# Reading a nanobody interface with a polyhydroxyalkanoic acid system protein

The target was a polyhydroxyalkanoic acid system protein from Planctomycetia, possibly just one domain of it.

Target sequence: MAQLNMSIEHGQAWDVARANFESVIEKAREDYARWIHAVRWSEDRTSAALSGPSYEVVLDLDPTHVHARGRVPLAIKLLEPSVRRFIERTVKAQREGGA

Starting nanobody (VHH): DVQLVESGGGLVQPGGSLRLSCAASGFTFRIYIMSWFRQAPGKEREFIGAIYTSDGDTYYAVSEKGRFTISRDNSKNTLYLQMNSLRPEDTAVYYCAAQRTELVLPFEESYDYWGQGTLVTVSS

This is the structural model for those sequences.
């Protein structure tokens, strides 16, 4: 098992960031259902625990950053650069396109 | 019907360059992630890198820094791999592949479509 720990600046107003956080995670649940088996939301929906085969990752949203933390198998840890790029591209698209 | 057809492979001397092409048809090219893989004799298929066709953003395996460049031409539905400073260990069959997701996955199993490959031989 390895430690995943990422923080990416989102550059969005809080209300916009919260709406986008929720919609992106729900879309990811659909698109990556093969690997994401459950999503557990905090009451205020600013934190989501994603789990699947042998992993659990918590995504946290704060006023400036999106954080991803968790213990994952080494094979999943090796995906960290690709996941970072995915999040960065998603945040950029949301800022520019209003998506 | 979906087709991916690689071309441009051949025999090249060490230190040389080659440009591979992958002509795509039968799917909406500009919404896919397009990737290059290679398979050297006796080895497993190895991820080289990917391009987001929508905007041209690229992602490379760590081992491929600086010698290989991925590009695309959306008007021709064509993916390219520019290979410079070629070495004998670059000898392999090169494959293009397509995946529908926004997350680059370096695993063969995550790709929807594959080409048949083009052979690159780097030899004196």
């Amino acid at each position: 098992m390895a430690q995943l720990n990422m923080s990416i600046e989102h550059g969005q107003a809080w209300d916009v960031a919260r709406a986008n956080f929720e919609s992106v995670i729900e879309k990811a649940r659909e698109d990556y259902a093969r690997w994401i088996h459950a999503v557990r939301w905090s009451e205020d929906r600013t934190s989501a625990a994603l789990s699947g085969p042998s992993y659990e990752v918590v995504l946290d949203l704060d006023p400036t950053h999106v954080h991803a933390r968790g213990r994952v198998p080494l094979a999943i840890k090796l995906l960290e650069p690709s996941v970072r790029r995915f999040i960065e591209r998603t945040v950029k698209a949301q800022r520019e396109g209003g998506a | 019907d979906v087709q991916l057809v690689e071309s441009g492979g051949g025999l090249v001397q060490p230190g040389g360059s080659l440009r591979l092409s992958c002509a795509a048809s039968g799917f909406t090219f500009r919404i896919y992630i397009m990737s290059w893989f290679r398979q050297a004799p006796g080895k497993e298929r190895e991820f080289i890198g990917a391009i987001y066709t929508s905007d041209g953003d690229t992602y490379y395996a760590v081992s491929e820094k600086g010698r290989f460049t991925i590009s695309r031409d959306n008007s021709k539905n064509t993916l390219y791999l520019q290979m410079n400073s070629l070495r004998p260990e670059d000898t392999a069959v090169y494959y293009c592949a397509a995946q529908r997701t926004e997350l680059v996955l370096p695993f063969e199993e995550s790709y929807d479509y594959w080409g048949q490959g083009t052979l690159v031989t780097v030899s004196s």

The site was mostly helical, taking in target Asp31, Tyr32 and much of the stretch from Ala75 to Arg89, along with loop residues Arg34, Trp35 and Pro73. Numbering is sequential along each chain, not an antibody scheme. All structures and binding outcomes were computed, and none was checked by experiment. Each mutant was made from, and compared with, the incumbent, meaning the best design so far.

## 1. D57Y and F107Y

In the nanobody's CDR2, Asp57 formed salt bridges with target Arg85 and Arg89, while Phe107 in CDR3 rested on target Leu79. Predicted affinity fell when both became tyrosine, so the starting design stayed. No reliable pose emerged, but losing a negative charge beside the arginines was a plausible cost.

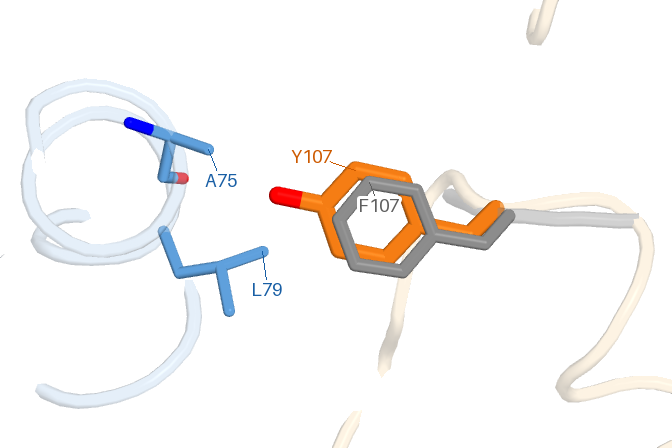
F107Y overlaid on the earlier pose, with the old side chain gray, the new one orange, and target Ala75 and Leu79 blue. The close-ups each come from a single predicted structure, whose polar contacts are dashed; the text goes by what most predictions agree on, which may be fewer bonds.

## 2. T101L, V104L and S110L

Leucine replaced three CDR3 residues: Thr101, which touched target Tyr32; Val104, which had a backbone hydrogen bond to target Ser82; and Ser110, which lacked a steady partner. The combination was predicted to strengthen binding and became the incumbent.

Leu101 now reached target Asp31 as well as Tyr32, Leu104 traded the hydrogen bond for packing against target Leu79 and Ser82, and Leu110 met target Arg34. Larger nonpolar side chains probably covered more of the site, though none could be credited individually.

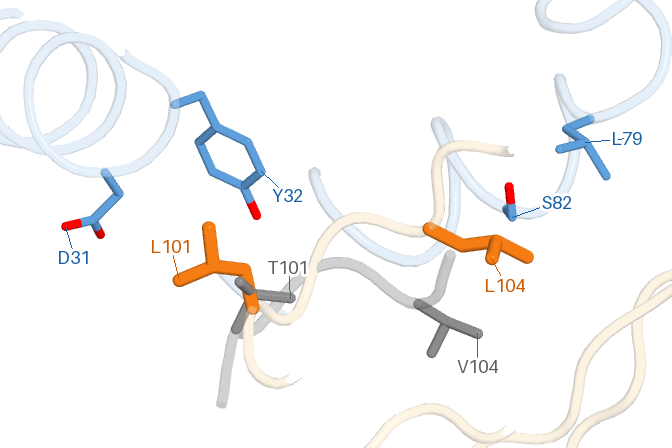
V104L and T101L beside target Asp31, Tyr32, Leu79 and Ser82.

## 3. Y52A and L101T

This mutant trimmed CDR2's Tyr52, which lay against target Arg85, and reverted Leu101, which covered target Asp31 and Tyr32. Predicted affinity fell sharply. The complex could not be modelled confidently, but both smaller side chains may have given up useful packing.

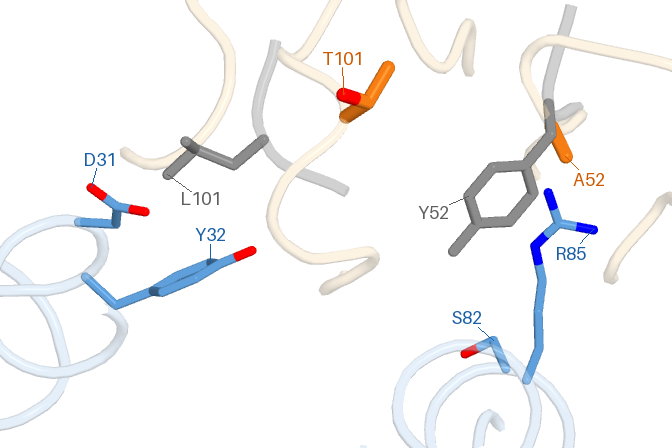
L101T and Y52A on the earlier pose, near target Asp31, Tyr32 and Arg85.

## 4. L101F and L104I

Leu101 sat against target Asp31 and Tyr32, and Leu104 against target Leu79 and Ser82. Changing them to phenylalanine and isoleucine was predicted to be very harmful, and left the pose uncertain. Both replacements were hydrophobic, suggesting that shape mattered at one or both positions.

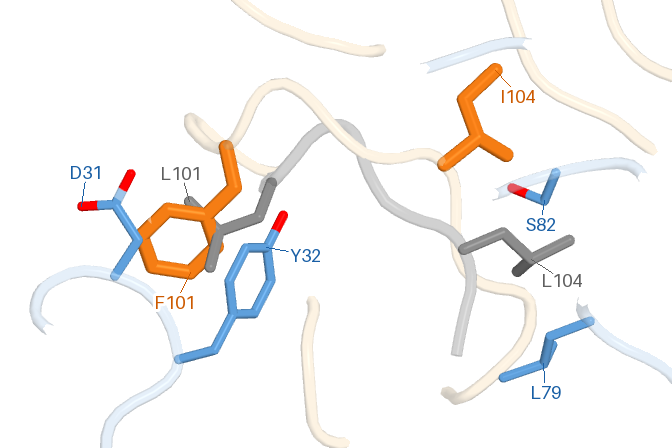
L101F and L104I with target Asp31, Tyr32, Leu79 and Ser82.

## 5. L101I, E102H and L103N

Along CDR3, Leu101 touched target Asp31 and Tyr32, and Glu102 touched target Phe86. Leu103 nestled among target Tyr32, Val83 and Phe86, with a backbone hydrogen bond to Tyr32. Mutating all three was expected to reduce affinity greatly. The new contacts were unresolved, though polar asparagine seemed poorly suited to that hydrophobic cluster.

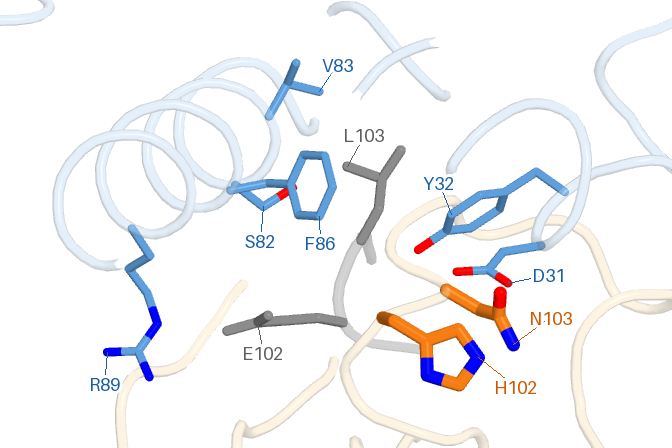
L103N and E102H on the earlier pose, near target Tyr32, Val83 and Phe86.

## 6. P106I and F107V

Further along the loop, Pro106 contacted target Ala75 and Leu79, while Phe107 now lay against target Trp35 and Ile76. With branched aliphatic residues at both positions, predicted affinity fell steeply. No dependable pose remained, perhaps because the loop needed proline's rigidity, the aromatic ring, or both.

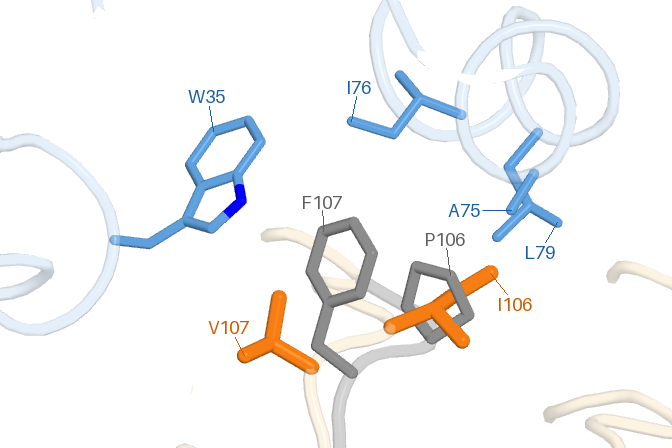
P106I and F107V on the earlier pose, beside target Trp35, Ala75, Ile76 and Leu79.

## 7. E102W, L103M and E109Y

Glu102 and Leu103 shared target Phe86, with Leu103 also meeting target Tyr32 and Val83. Glu109 had a backbone hydrogen bond to target Arg34. The three replacements were predicted to weaken binding severely. Tryptophan may have crowded the Phe86 patch, but the model was too uncertain to tell.

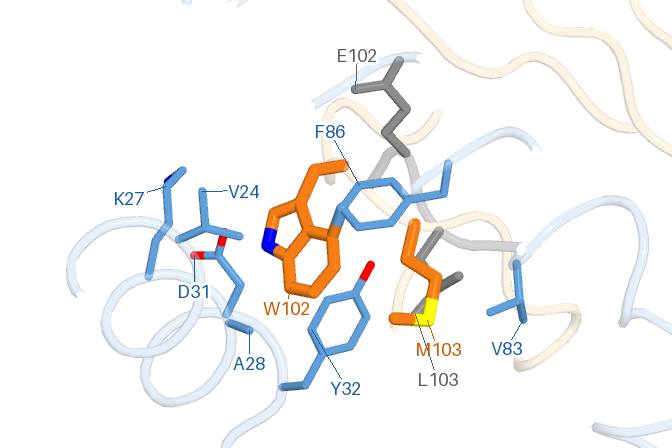
E102W and L103M among target residues including Tyr32, Val83 and Phe86.

## 8. Y52D, L105V and E109Y

These mutations altered Tyr52 beside target Arg85, Leu105 against target Tyr32 and Trp35, and Glu109 at target Arg34. A large reduction in affinity was expected, with no trustworthy pose. Valine was possibly too short for the aromatic pair, and aspartate's charge may not have made up for the lost ring.

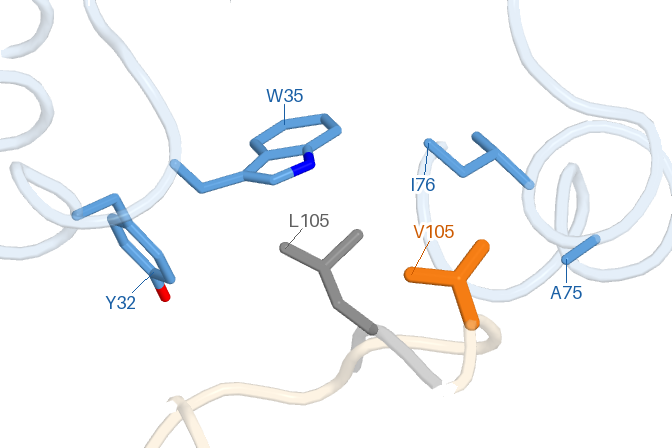
L105V on the earlier pose, near target Tyr32, Trp35, Ala75 and Ile76.

## 9. Y52S and L101F

Tyr52, next to target Arg85, shrank to serine, while Leu101, over target Asp31 and Tyr32, grew to phenylalanine. The pair was predicted to be strongly harmful. Its placement was unclear, so lost packing in CDR2 and an awkward fit in CDR3 both remained possible causes.

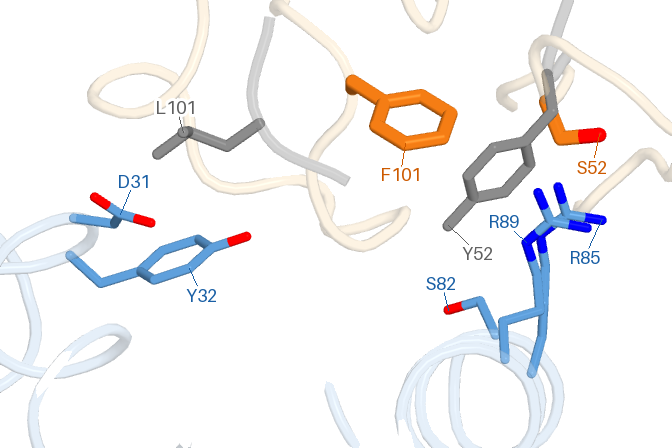
L101F and Y52S on the earlier pose, with target Asp31, Tyr32 and Arg85.

## 10. Y52M, L104F and L110I

Before mutation, Tyr52 leaned on target Arg85, Leu104 on target Leu79 and Ser82, and Leu110 on target Arg34. Predicted affinity fell far below the incumbent's. No reliable contacts explained this, but hydrophobic character alone was apparently not enough.

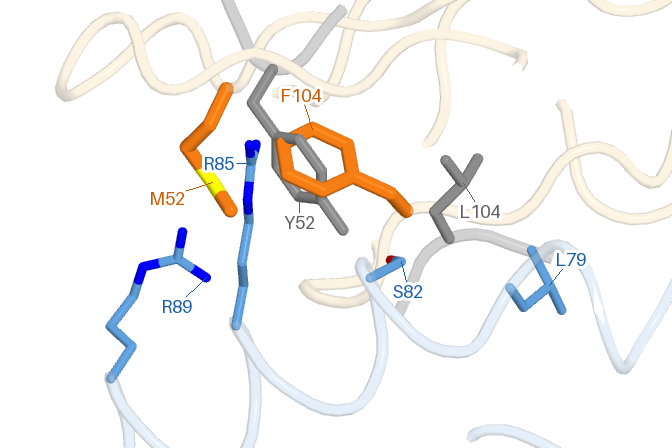
L104F and Y52M beside target Leu79, Ser82, Arg85 and Arg89.

## 11. Y59W and F107Y

Both mutations kept an aromatic ring. CDR2's Tyr59 had spanned target Pro81, Ser82 and Arg85, and Phe107 had met target Trp35 and Ile76. Together the changes were predicted to weaken binding greatly. The pose was doubtful, and one possibility was that the larger indole fitted the helix poorly.

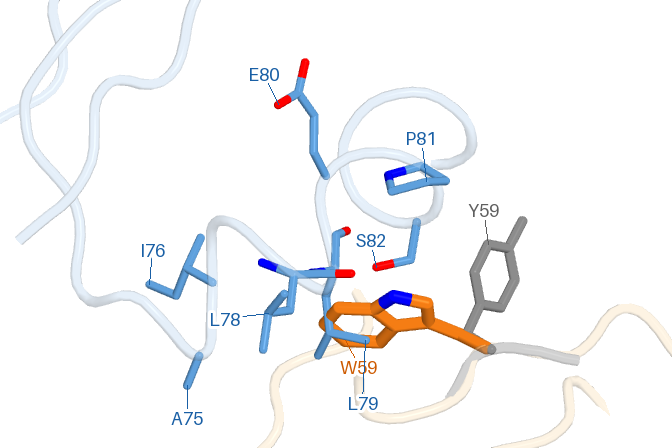
Y59W on the earlier pose, near target Leu78, Leu79, Pro81 and Ser82.

## 12. E102Q and F107Y

Glu102, against target Phe86, lost its charge, and Phe107, against target Trp35 and Ile76, gained a hydroxyl. Predicted affinity rose, making this mutant the incumbent.

Both residues kept their packing partners. Gln102 added a backbone hydrogen bond to target Tyr32, and Leu104 gained one to target Ser82, suggesting a better seated loop. Tyr107 was thus acceptable here, hinting that its companion mutations were the trouble in mutants 1 and 11.

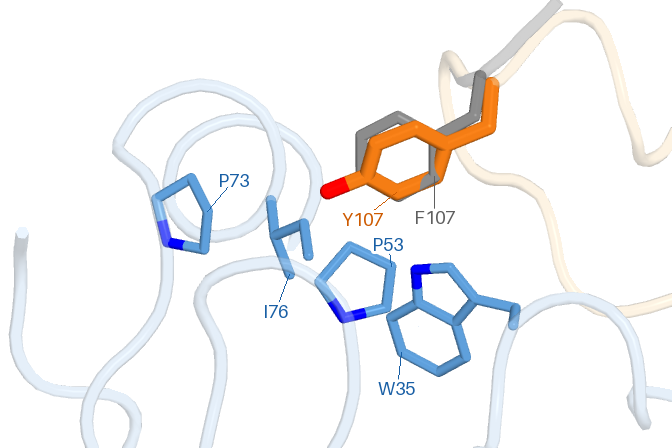
F107Y with target Trp35, Pro53, Pro73 and Ile76.

## 13. Y52F, L101Q and L104V

Tyr52 shed its hydroxyl near target Arg85, and Leu101 turned polar beside target Asp31 and Tyr32. Leu104, which engaged target Leu79 and Ser82, reverted to valine. The set was expected to reduce affinity substantially and gave no convincing pose. Poorer CDR3 packing could account for that, leaving the hydroxyl's importance open.

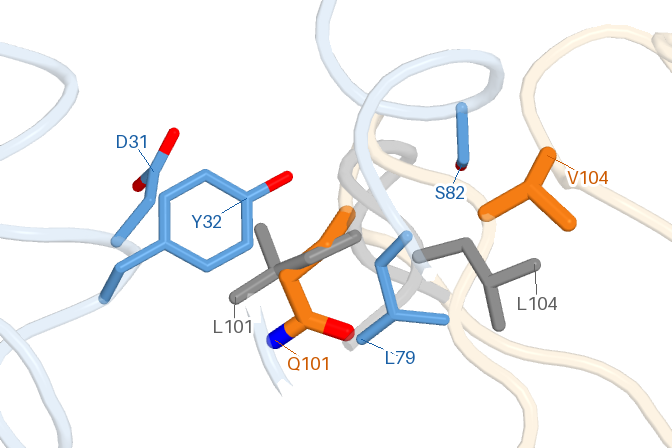
L101Q and L104V near target Asp31, Tyr32, Leu79 and Ser82.

## 14. L101N and E109T

Asparagine replaced Leu101 at target Asp31 and Tyr32, and threonine replaced Glu109, which by now only grazed target Arg34. Predicted affinity fell heavily. Although the new arrangement was uncertain, the leucine had more contact to lose and seemed the likelier cause.

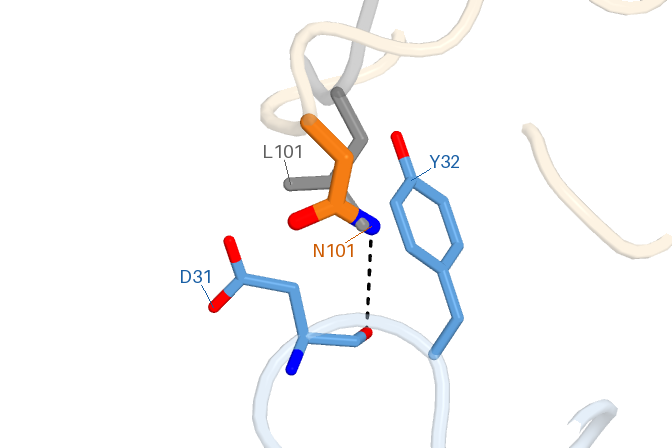
L101N beside target Asp31 and Tyr32.

## 15. Q102W and Y107F

Gln102 had touched target Phe86 and formed a backbone hydrogen bond to target Tyr32, while Tyr107 lay on target Trp35 and Ile76. Replacing both was predicted to be highly harmful, and no clear pose resulted. Since earlier incumbents had accommodated Phe107, suspicion fell on the bulky tryptophan, also present in mutant 7.

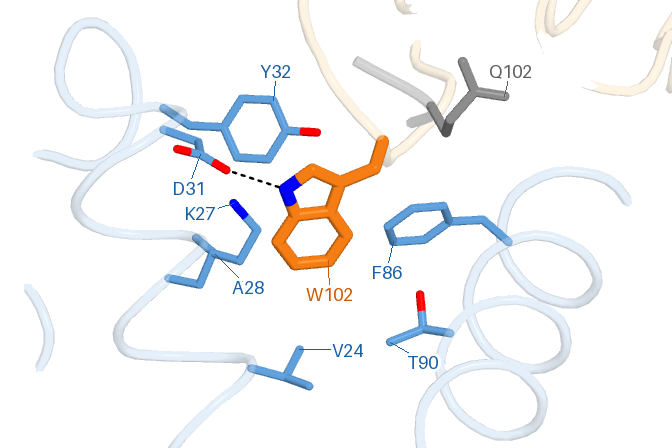
Q102W among target residues including Lys27, Asp31, Tyr32 and Phe86.

## 16. Q102E and L110A

Gln102, at target Tyr32 and Phe86, returned to glutamate. Leu110, which only brushed target Tyr32 and Trp35, became alanine. The pair was expected to enhance affinity greatly, and the mutant became the incumbent.

Glu102 stayed against target Phe86 and formed a salt bridge with target Arg89. Ala110 settled on target Trp35, and Pro106 gained target Ile76. In exchange, the backbone hydrogen bonds at nanobody positions 102 and 104 disappeared, Asp55 lost its bridge to target Arg89, and Tyr107 left target Trp35. Glu102 had lacked its salt bridge in mutant 2, so the small alanine, perhaps with Tyr107, may have let the loop reseat.

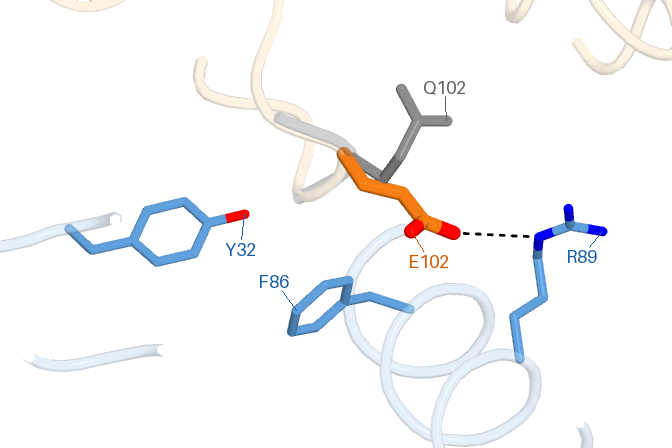
Q102E with target Tyr32, Phe86 and Arg89.

## The resulting design and what this target wants

Mutant 16 was the best overall, with a confidently modelled interface and predicted affinity far above the start. It carried T101L, V104L, F107Y and S110A.

Final sequence: DVQLVESGGGLVQPGGSLRLSCAASGFTFRIYIMSWFRQAPGKEREFIGAIYTSDGDTYYAVSEKGRFTISRDNSKNTLYLQMNSLRPEDTAVYYCAAQRLELLLPYEEAYDYWGQGTLVTVSS

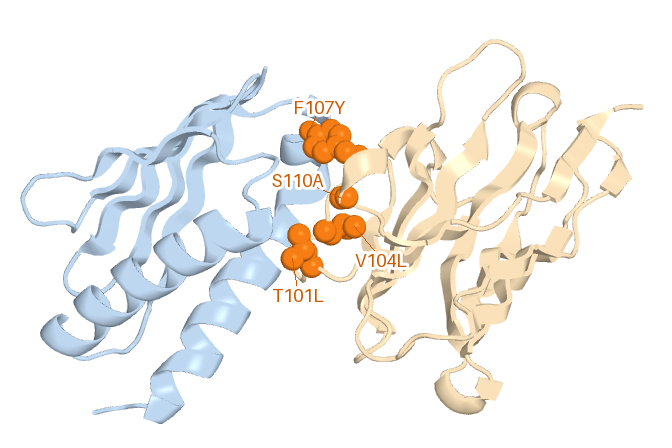
The whole final complex, with the target pale blue, the nanobody pale orange and side chains that differ from the start as orange spheres.

The predictions favored a leucine-rich CDR3. Leu101 covered target Asp31 and Tyr32, Leu103 met target Tyr32, Val83 and Phe86, Leu104 lay on target Leu79 and Ser82, and Leu105 touched target Tyr32 and Trp35. The preferred loop also placed Pro106 and aromatic Tyr107 at target Ile76, acidic Glu102 by target Arg89, Glu109 by target Arg34 and small Ala110 against target Trp35.

In CDR2, they favored keeping acidic Asp55 and Asp57 and aromatic Tyr52 and Tyr59 around target Arg85. Framework residues Phe47 and Val62, never mutated, added nonpolar contact with target Leu79 and Leu78, respectively.

The predictions argued against tryptophan at nanobody positions 59 or 102, and against replacing Tyr52, Pro106 or the leucines at 101 and 103 to 105, even with similar residues. Every mutant combined mutations, so these single-position preferences remain inferences.